# Designing a minibinder for a Bacteroidaceae alpha-amylase

The target is an alpha-amylase from Bacteroidaceae, represented by a sequence that may cover just one domain: MSENKTVKYHIPEQGIYLYARTSDGKTEMIVLNSTDKEQVLPSQHYNALTQDSKEGTIITTGKKVNFTQNLTIPANRSLIIEF

The starting binder is: QRRRLRRLRRMFRAILRYVDDRIDYFFNGEGIEPLDPGLSRAEQFVPFLPMLGILLKEFFEFATEEEAAEIIAEAQ

Co-folded model of the target and the binder:
Amino acid sequence: MSENKTVKYHIPEQGIYLYARTSDGKTEMIVLNSTDKEQVLPSQHYNALTQDSKEGTIITTGKKVNFTQNLTIPANRSLIIEF
Amino acid sequence: QRRRLRRLRRMFRAILRYVDDRIDYFFNGEGIEPLDPGLSRAEQFVPFLPMLGILLKEFFEFATEEEAAEIIAEAQ
């Protein structure tokens, strides 16, 4: 019910879009690759959105992601990660 | 199949929240902390349609027609 939310938006490079919505202590992060090439994001490109969190879960697969690792996003695809 | 449908519901609701947040920011200038100095509100809105397009395409690739119809109806 709470209207309290924080939304952070980051464009680390052309065609890569990061979006993180935090509400009620939970964050949904969308990492989107709108380019025609697979992209690998080092943690420094997304650590402003994950901050103190160490891991999250990809909601479509349930797979865990460690936020010290590179994120690989296929061409024209996204990841939605909860933490 | 219950886990799959639950994940699809979560995916669709995340897309809806994304849309709500972006539209609110475009019209009201509220609710988004831009992390890229120098980008205007309008410039930050430019990726909205491409991002939405990719997110919806993925949802409809993952969901069957019946699953998508059920989830969309629930969200109304």

All structures and effects on binding described here are computed estimates that have not been tested by experiment.

## D21→Y and D36→I

Might a binder with D21→Y in helix 1 and D36→I in the following loop be expected to bind more poorly?

Yes, poorer binding is expected, so the starting binder remains the parent sequence. The binder's D21 forms salt bridges with target K5 and R21 and a hydrogen bond with target Y19, whereas tyrosine keeps only the packing against V7 and Y19. Isoleucine at 36 likewise rests against target H10 and I11 but loses the hydrogen bonds to both. The missing polar interactions are the likely cost, though this step cannot apportion it between the replacements.

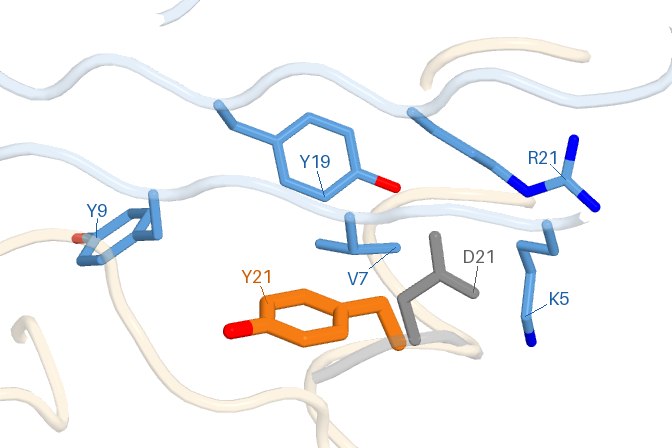
D21→Y is shown near target K5, V7, Y9, Y19 and R21, with the old side chain gray, the new one orange and target residues blue. Each close-up shows one of several predicted models, with close polar atoms joined by dashes; the discussion ignores those that don't recur across predictions.

## P47→Q

Should P47→Q, in helix 2, take priority when choosing which binders to make?

There is no particular reason, since predicted binding is about the same. Glutamine keeps proline's contact with target Y17 and adds a hydrogen bond to target Y9. Elsewhere, the binder's E58 loses its salbridge to target R77, so gain and loss may cancel. The parent sequence keeps P47.

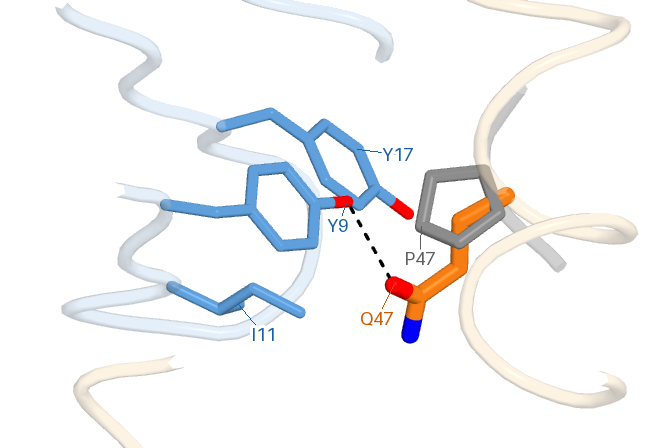
P47→Q is shown with target Y9, I11 and Y17.

## E61→F

Where does the E61→F variant stand relative to the parent sequence in predicted binding?

It stands about level and is not adopted. E61, in the binder's second helix, forms a salt bridge with target R77, while phenylalanine finds no lasting partner. That bridge appears dispensable, perhaps because binder E58 also pairs with R77.

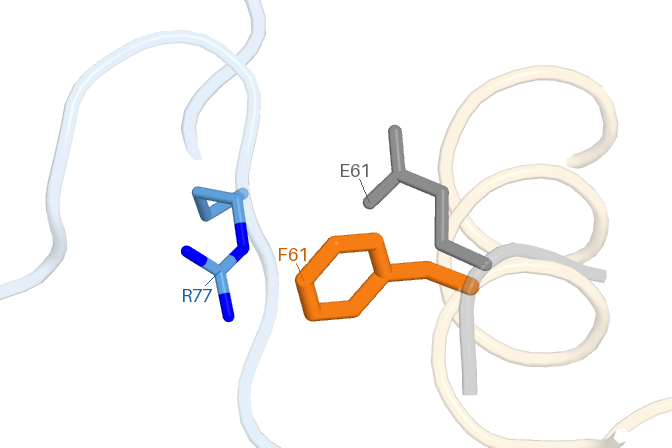
E61→F is shown with target R77.

## P34→I

Suppose the binder's loop carries P34→I. Is the result predicted to be a poorer binder?

No, it is predicted to be a better one. Proline only grazes target Y9, whereas isoleucine packs against it. A branched hydrophobic side chain suits an aromatic neighbor, and with no other contact changing, this packing is the likely source of the gain. I34 enters the parent sequence.

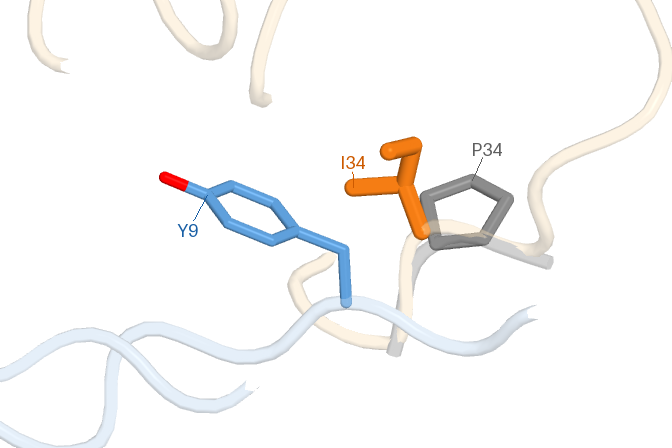
P34→I is shown with target Y9.

## M11→Q

Might M11→Q, in helix 1, be expected to weaken binding?

No, predicted binding is similar. Methionine and glutamine both lie against target T60, suggesting that this contact accepts a polar side chain of comparable length. The binder's R7 loses contact with target I59 at no evident cost. The parent sequence retains M11.

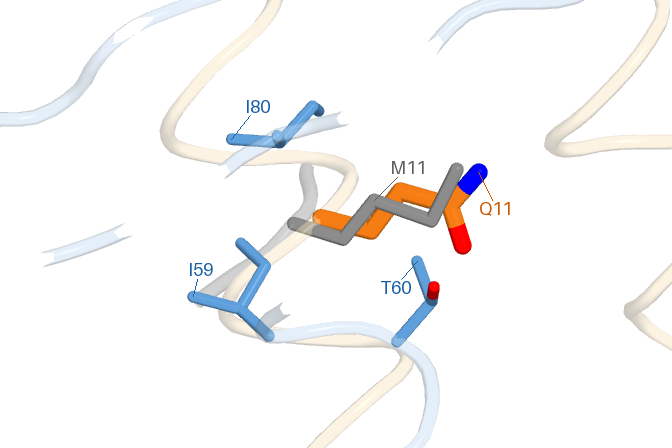
M11→Q is shown with target I59, T60 and I80.

## I34→P, D36→N and F62→R

Does a binder combining I34→P, D36→N and F62→R deserve priority?

Not especially: computed binding hardly moves, and the parent sequence stays. Proline gives up the packing on target Y9, and binder L39 loses touch with target I11. Asparagine preserves aspartate's hydrogen bonds to target H10 and the I11 backbone, while arginine at 62 in helix 2 meets target T60 as phenylalanine does. Since isoleucine at 34 is favored on its own, the other replacements may be compensating for its removal, though the contacts do not show how.

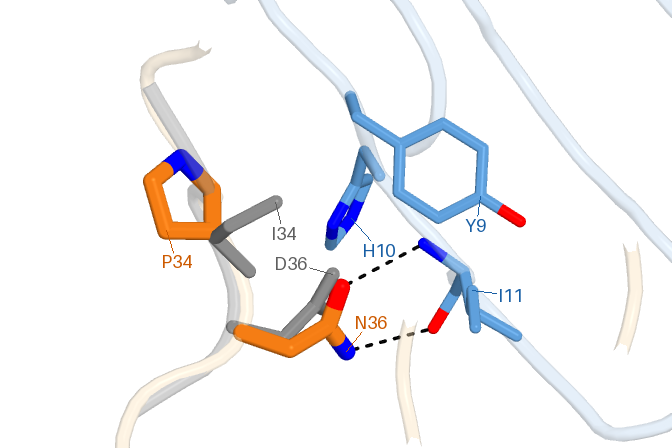
D36→N and I34→P are shown with target Y9, H10 and I11.

## D21→K, Q44→F and F62→N

Where do D21→K, Q44→F and F62→N together place the binder relative to the parent sequence?

They place it behind in predicted binding and are set aside. Lysine at 21 brings a positive charge to the site beside target K5 and R21, losing both salt bridges and the hydrogen bond to Y19, and touching only V7. Phenylalanine at 44 in helix 2 makes fuller contact with target Y9 than glutamine does, but binder R22 and I34 lose theirs. Asparagine at 62 lets go of target T60. Several losses could contribute, although a second setback involving D21 suggests that its charge matters.

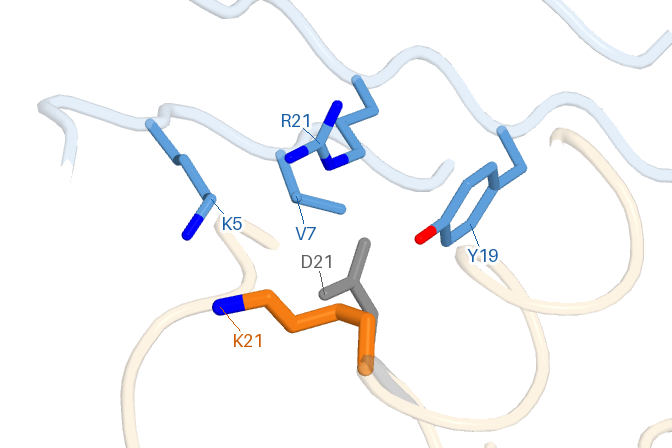
D21→K is shown with target K5, V7, Y19 and R21.

## E33→V, I34→P and Q44→A

Suppose E33→V, I34→P and Q44→A are present. Is a poorer binder expected?

Yes, a poorer one is predicted, and none of these is kept. Valine at 33 retains the backbone hydrogen bonds to target V7 and Y9 but loses glutamate's packing against target K8. Proline again leaves little contact with Y9, and binder D36 stops packing against target I11. Alanine at 44 gains contact with Y9, apparently too little to make up for the looser loop.

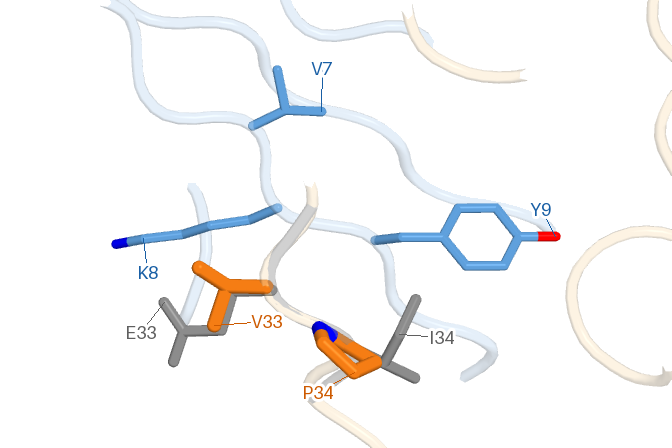
E33→V and I34→P are shown with target V7, K8 and Y9.

## Y18→G

Might the Y18→G variant be expected to bind the target more poorly?

Yes, far poorer binding is expected. The tyrosine ring reaches from binder helix 1 to target Y19 and I30, whereas glycine scarcely reaches Y19. Removing the ring probably leaves a hydrophobic gap, and glycine may also destabilize the helix. A new contact between binder L35 and target L49 does not rescue the variant, and the parent sequence is unchanged.

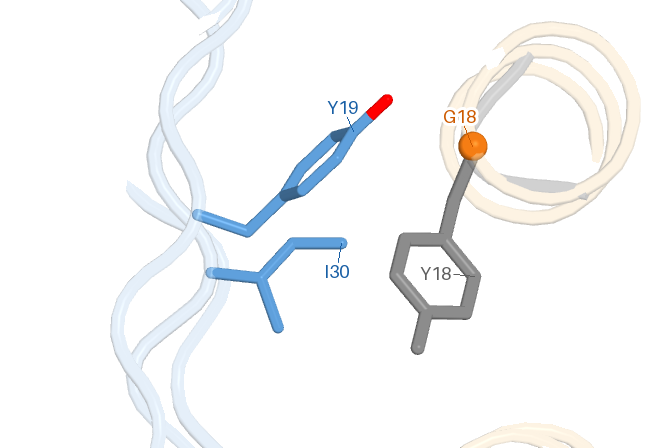
Y18→G is shown with target Y19 and I30.

## R22→W, D36→T and F62→R

Should a binder with R22→W, D36→T and F62→R be prioritized?

Yes, predicted binding rises, and all three replacements join the parent sequence. At 22 in helix 1, tryptophan takes over arginine's contact with target Y9, offering a broad aromatic face. Threonine at 36 packs less than aspartate but keeps the hydrogen bonds to target H10 and the I11 backbone. Arginine at 62 maintains contact with target T60, though it lies near the like-charged target R77.

Elsewhere, binder D21, L35 and M51 gain contacts with target V7, L49 and I30, respectively, while binder E33 and M51 lose those with target K8 and Y17. Tryptophan is a plausible contributor, but no variant isolates it.

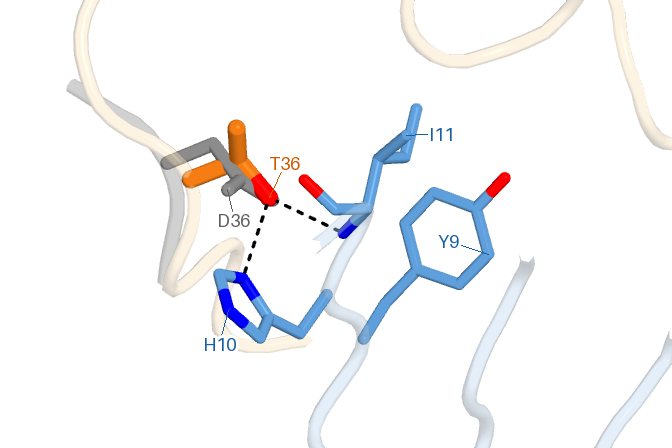
D36→T is shown with target Y9, H10 and I11.

## Y18→F and P47→N

How does the variant with Y18→F and P47→N compare with the parent sequence?

It comes out ahead in predicted binding, and both replacements are carried forward. Phenylalanine covers target Y19 and I30 as tyrosine does, so the hydroxyl seems unnecessary. Asparagine at 47 keeps contact with target Y17 but gives up the one that proline makes with Y9 in this parent.

Target Y9 meanwhile gains a hydrogen bond from binder Q44 and packing from binder L35. Binder E33 returns to target K8, while the contacts that the previous step adds with target V7, L49 and I30 lapse. The benefit could come from either replacement or both.

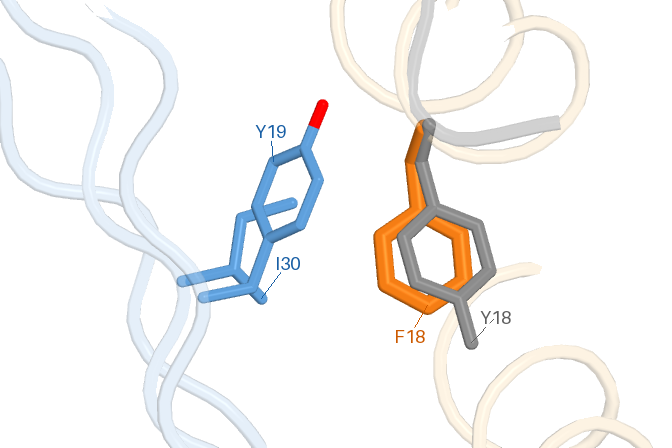
Y18→F is shown with target Y19 and I30.

## K57→R

Suppose helix 2 carries K57→R. Does the modeled binder become poorer?

No, it is predicted to be about as good as before. Arginine adds a hydrogen bond to the backbone of target N76 but, like lysine, holds a positive charge near target R77. The extra bond brings no evident benefit, and K57 stays.

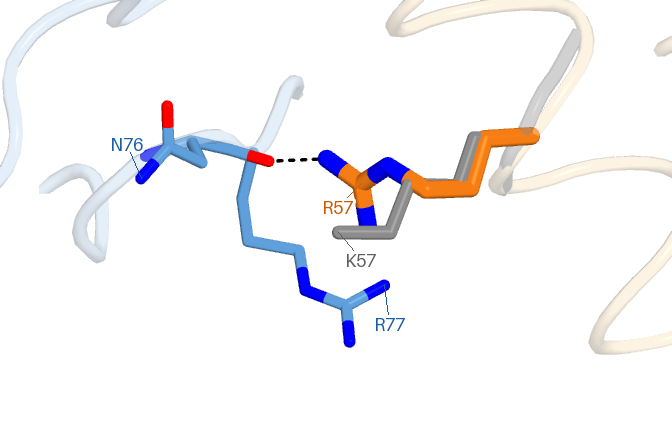
K57→R is shown with target N76 and R77.

## F18→Y and W22→Y

Might F18→Y with W22→Y be expected to reduce binding?

Yes, weaker binding is expected, so the parent sequence keeps F18 and W22. The direct contacts do not explain this well: tyrosine at 18 still meets target Y19 and I30, and tyrosine at 22 keeps target Y9 while adding Y19. Among other shifts, target Y9 loses its hydrogen bond with binder Q44 and exchanges packing from binder L35 for L39. That rearrangement, or the cost of partly burying hydroxyl groups, may be responsible.

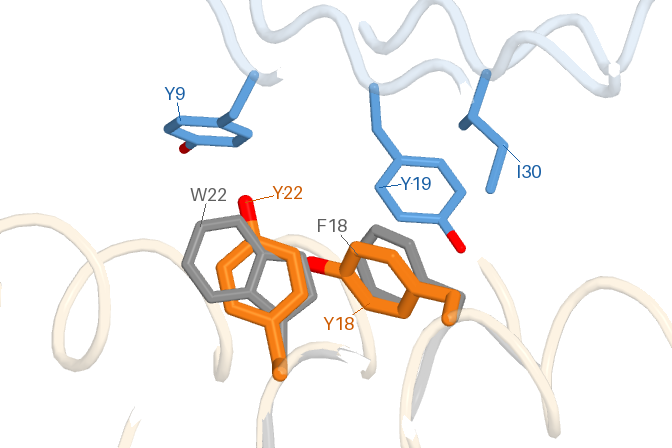
F18→Y and W22→Y are shown with target Y9, Y19 and I30.

## R10→W, M51→L and I54→H

Is the combination of R10→W, M51→L and I54→H one to prioritize?

No, predicted binding falls, and the parent sequence stands. Tryptophan at 10 in helix 1 keeps contact with target I59 but trades the salt bridge with target E82 for packing there and a hydrogen bond to target E28. In helix 2, leucine at 51 preserves methionine's contacts with target Y9, Y17 and L32. Histidine at 54 retains target L32 and S34 but loses N76 and R77. Binder L35 and N47 also lose packing on target Y9 and Y17, respectively. The lost bridge and reduced packing are plausible causes that this step cannot separate.

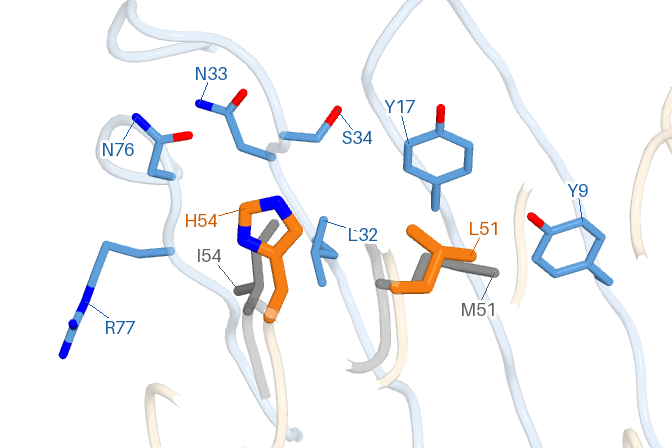
I54→H and M51→L are shown with target Y9, Y17, L32, S34, N76 and R77.

## M11→Q and V46→R

Where does a binder with M11→Q and V46→R stand against the parent sequence?

It is roughly level in computed binding, and neither replacement is retained. Glutamine again substitutes for methionine against target T60, and position 46 in helix 2 makes no persistent target contact with either side chain. Binder L39 gains contact with target Y9, and binder N47 a hydrogen bond to target Y17, without apparent advantage.

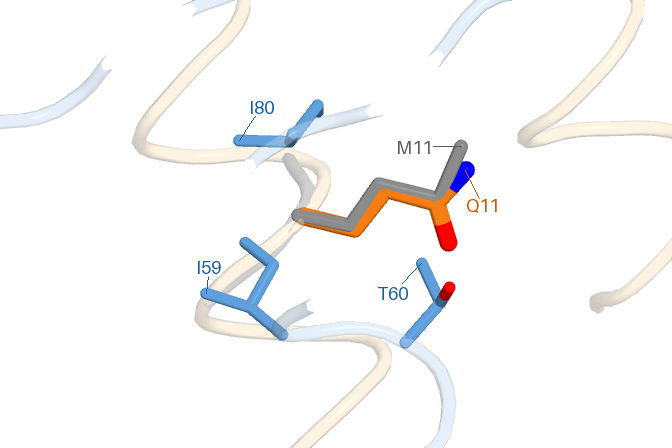
M11→Q is shown with target I59, T60 and I80.

## E30→T

Suppose E30→T is present in the binder's loop. Is binding predicted to suffer?

No, it is predicted to stay much the same. Neither glutamate nor threonine engages the target consistently, which probably explains why removing the charge matters little. The parent sequence keeps E30.

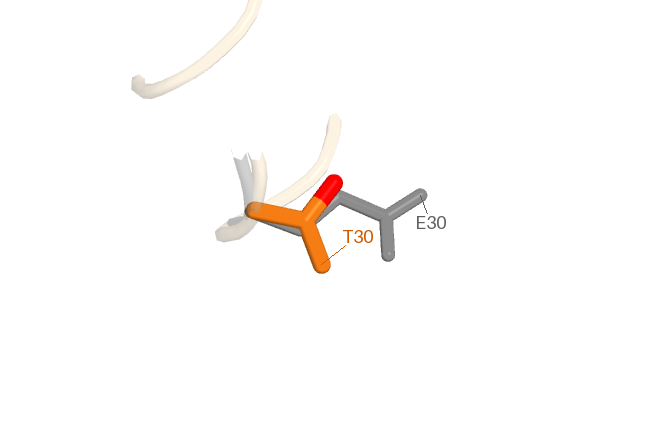
E30→T is shown with no target residue close enough to draw.

## E65→P

Might E65→P, in helix 3, be expected to give poorer binding?

No, similar binding is expected. Neither residue has a stable contact with the target. Proline can disrupt a helix but seems tolerated here, and the only contact change is that binder D21 gains packing against target V7. The replacement is not adopted.

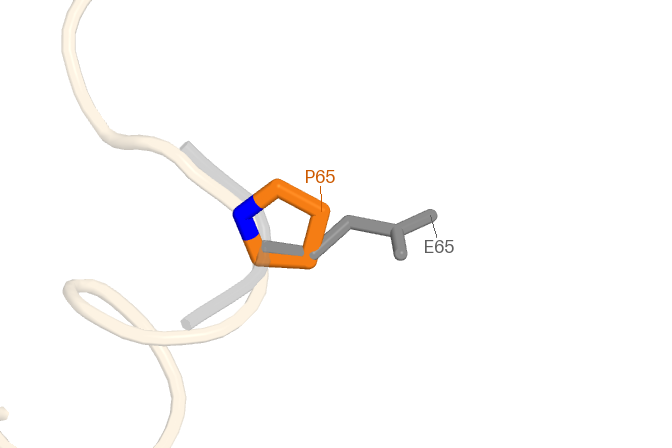
E65→P is shown without target residues, as none lies near enough.

## The design with Y18→F, R22→W, P34→I, D36→T, P47→N and F62→R

The best design overall is: QRRRLRRLRRMFRAILRFVDDWIDYFFNGEGIEILTPGLSRAEQFVNFLPMLGILLKEFFERATEEEAAEIIAEAQ

It is predicted to bind far better than the starting binder, and its interface is modeled with confidence.

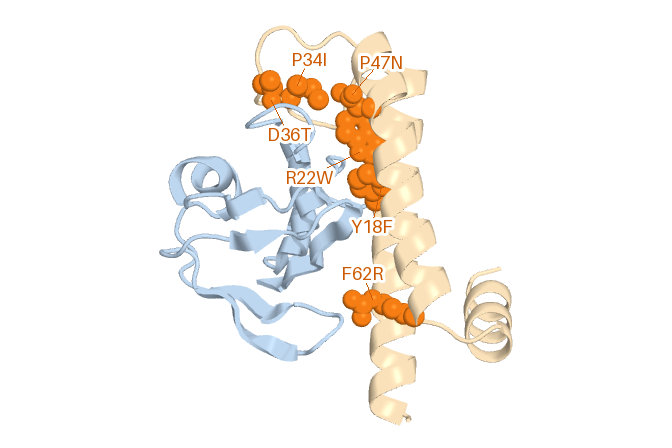
The whole final complex is shown with the target pale blue, the binder pale orange and side chains that differ from the start as orange spheres.

## What this target wants from a binder

The predictions favor hydrophobic coverage of target Y9, Y19 and I30. The best design supplies it with phenylalanine at binder position 18, tryptophan at 22 and isoleucine at 34, although only isoleucine's benefit is shown in isolation.

Around this patch, the favored designs match the target's polar groups. Binder D21 pairs with target K5 and R21, while binder R10 and R17 pair with target E82 and E28. The binder's backbone at 33 and 35 bonds to the target strand carrying V7 and Y9, and a small polar residue at 36, such as threonine, bonds to target H10 and the I11 backbone. In helix 2, hydrophobic residues at 51, 54 and 55 cover target L32, and binder E58 engages target R77 and S78, though 55 and 58 are never varied.

The predictions argue most strongly against glycine at 18. With less certainty, because the replacements come in groups, they disfavor losing the acid at 21, placing tyrosine at both 18 and 22, and giving up the salt bridge at 10 along with packing at 54. The replacements tried at binder positions 11, 30, 46, 57, 61 and 65 make little predicted difference, even when they add a hydrogen bond or remove a salt bridge.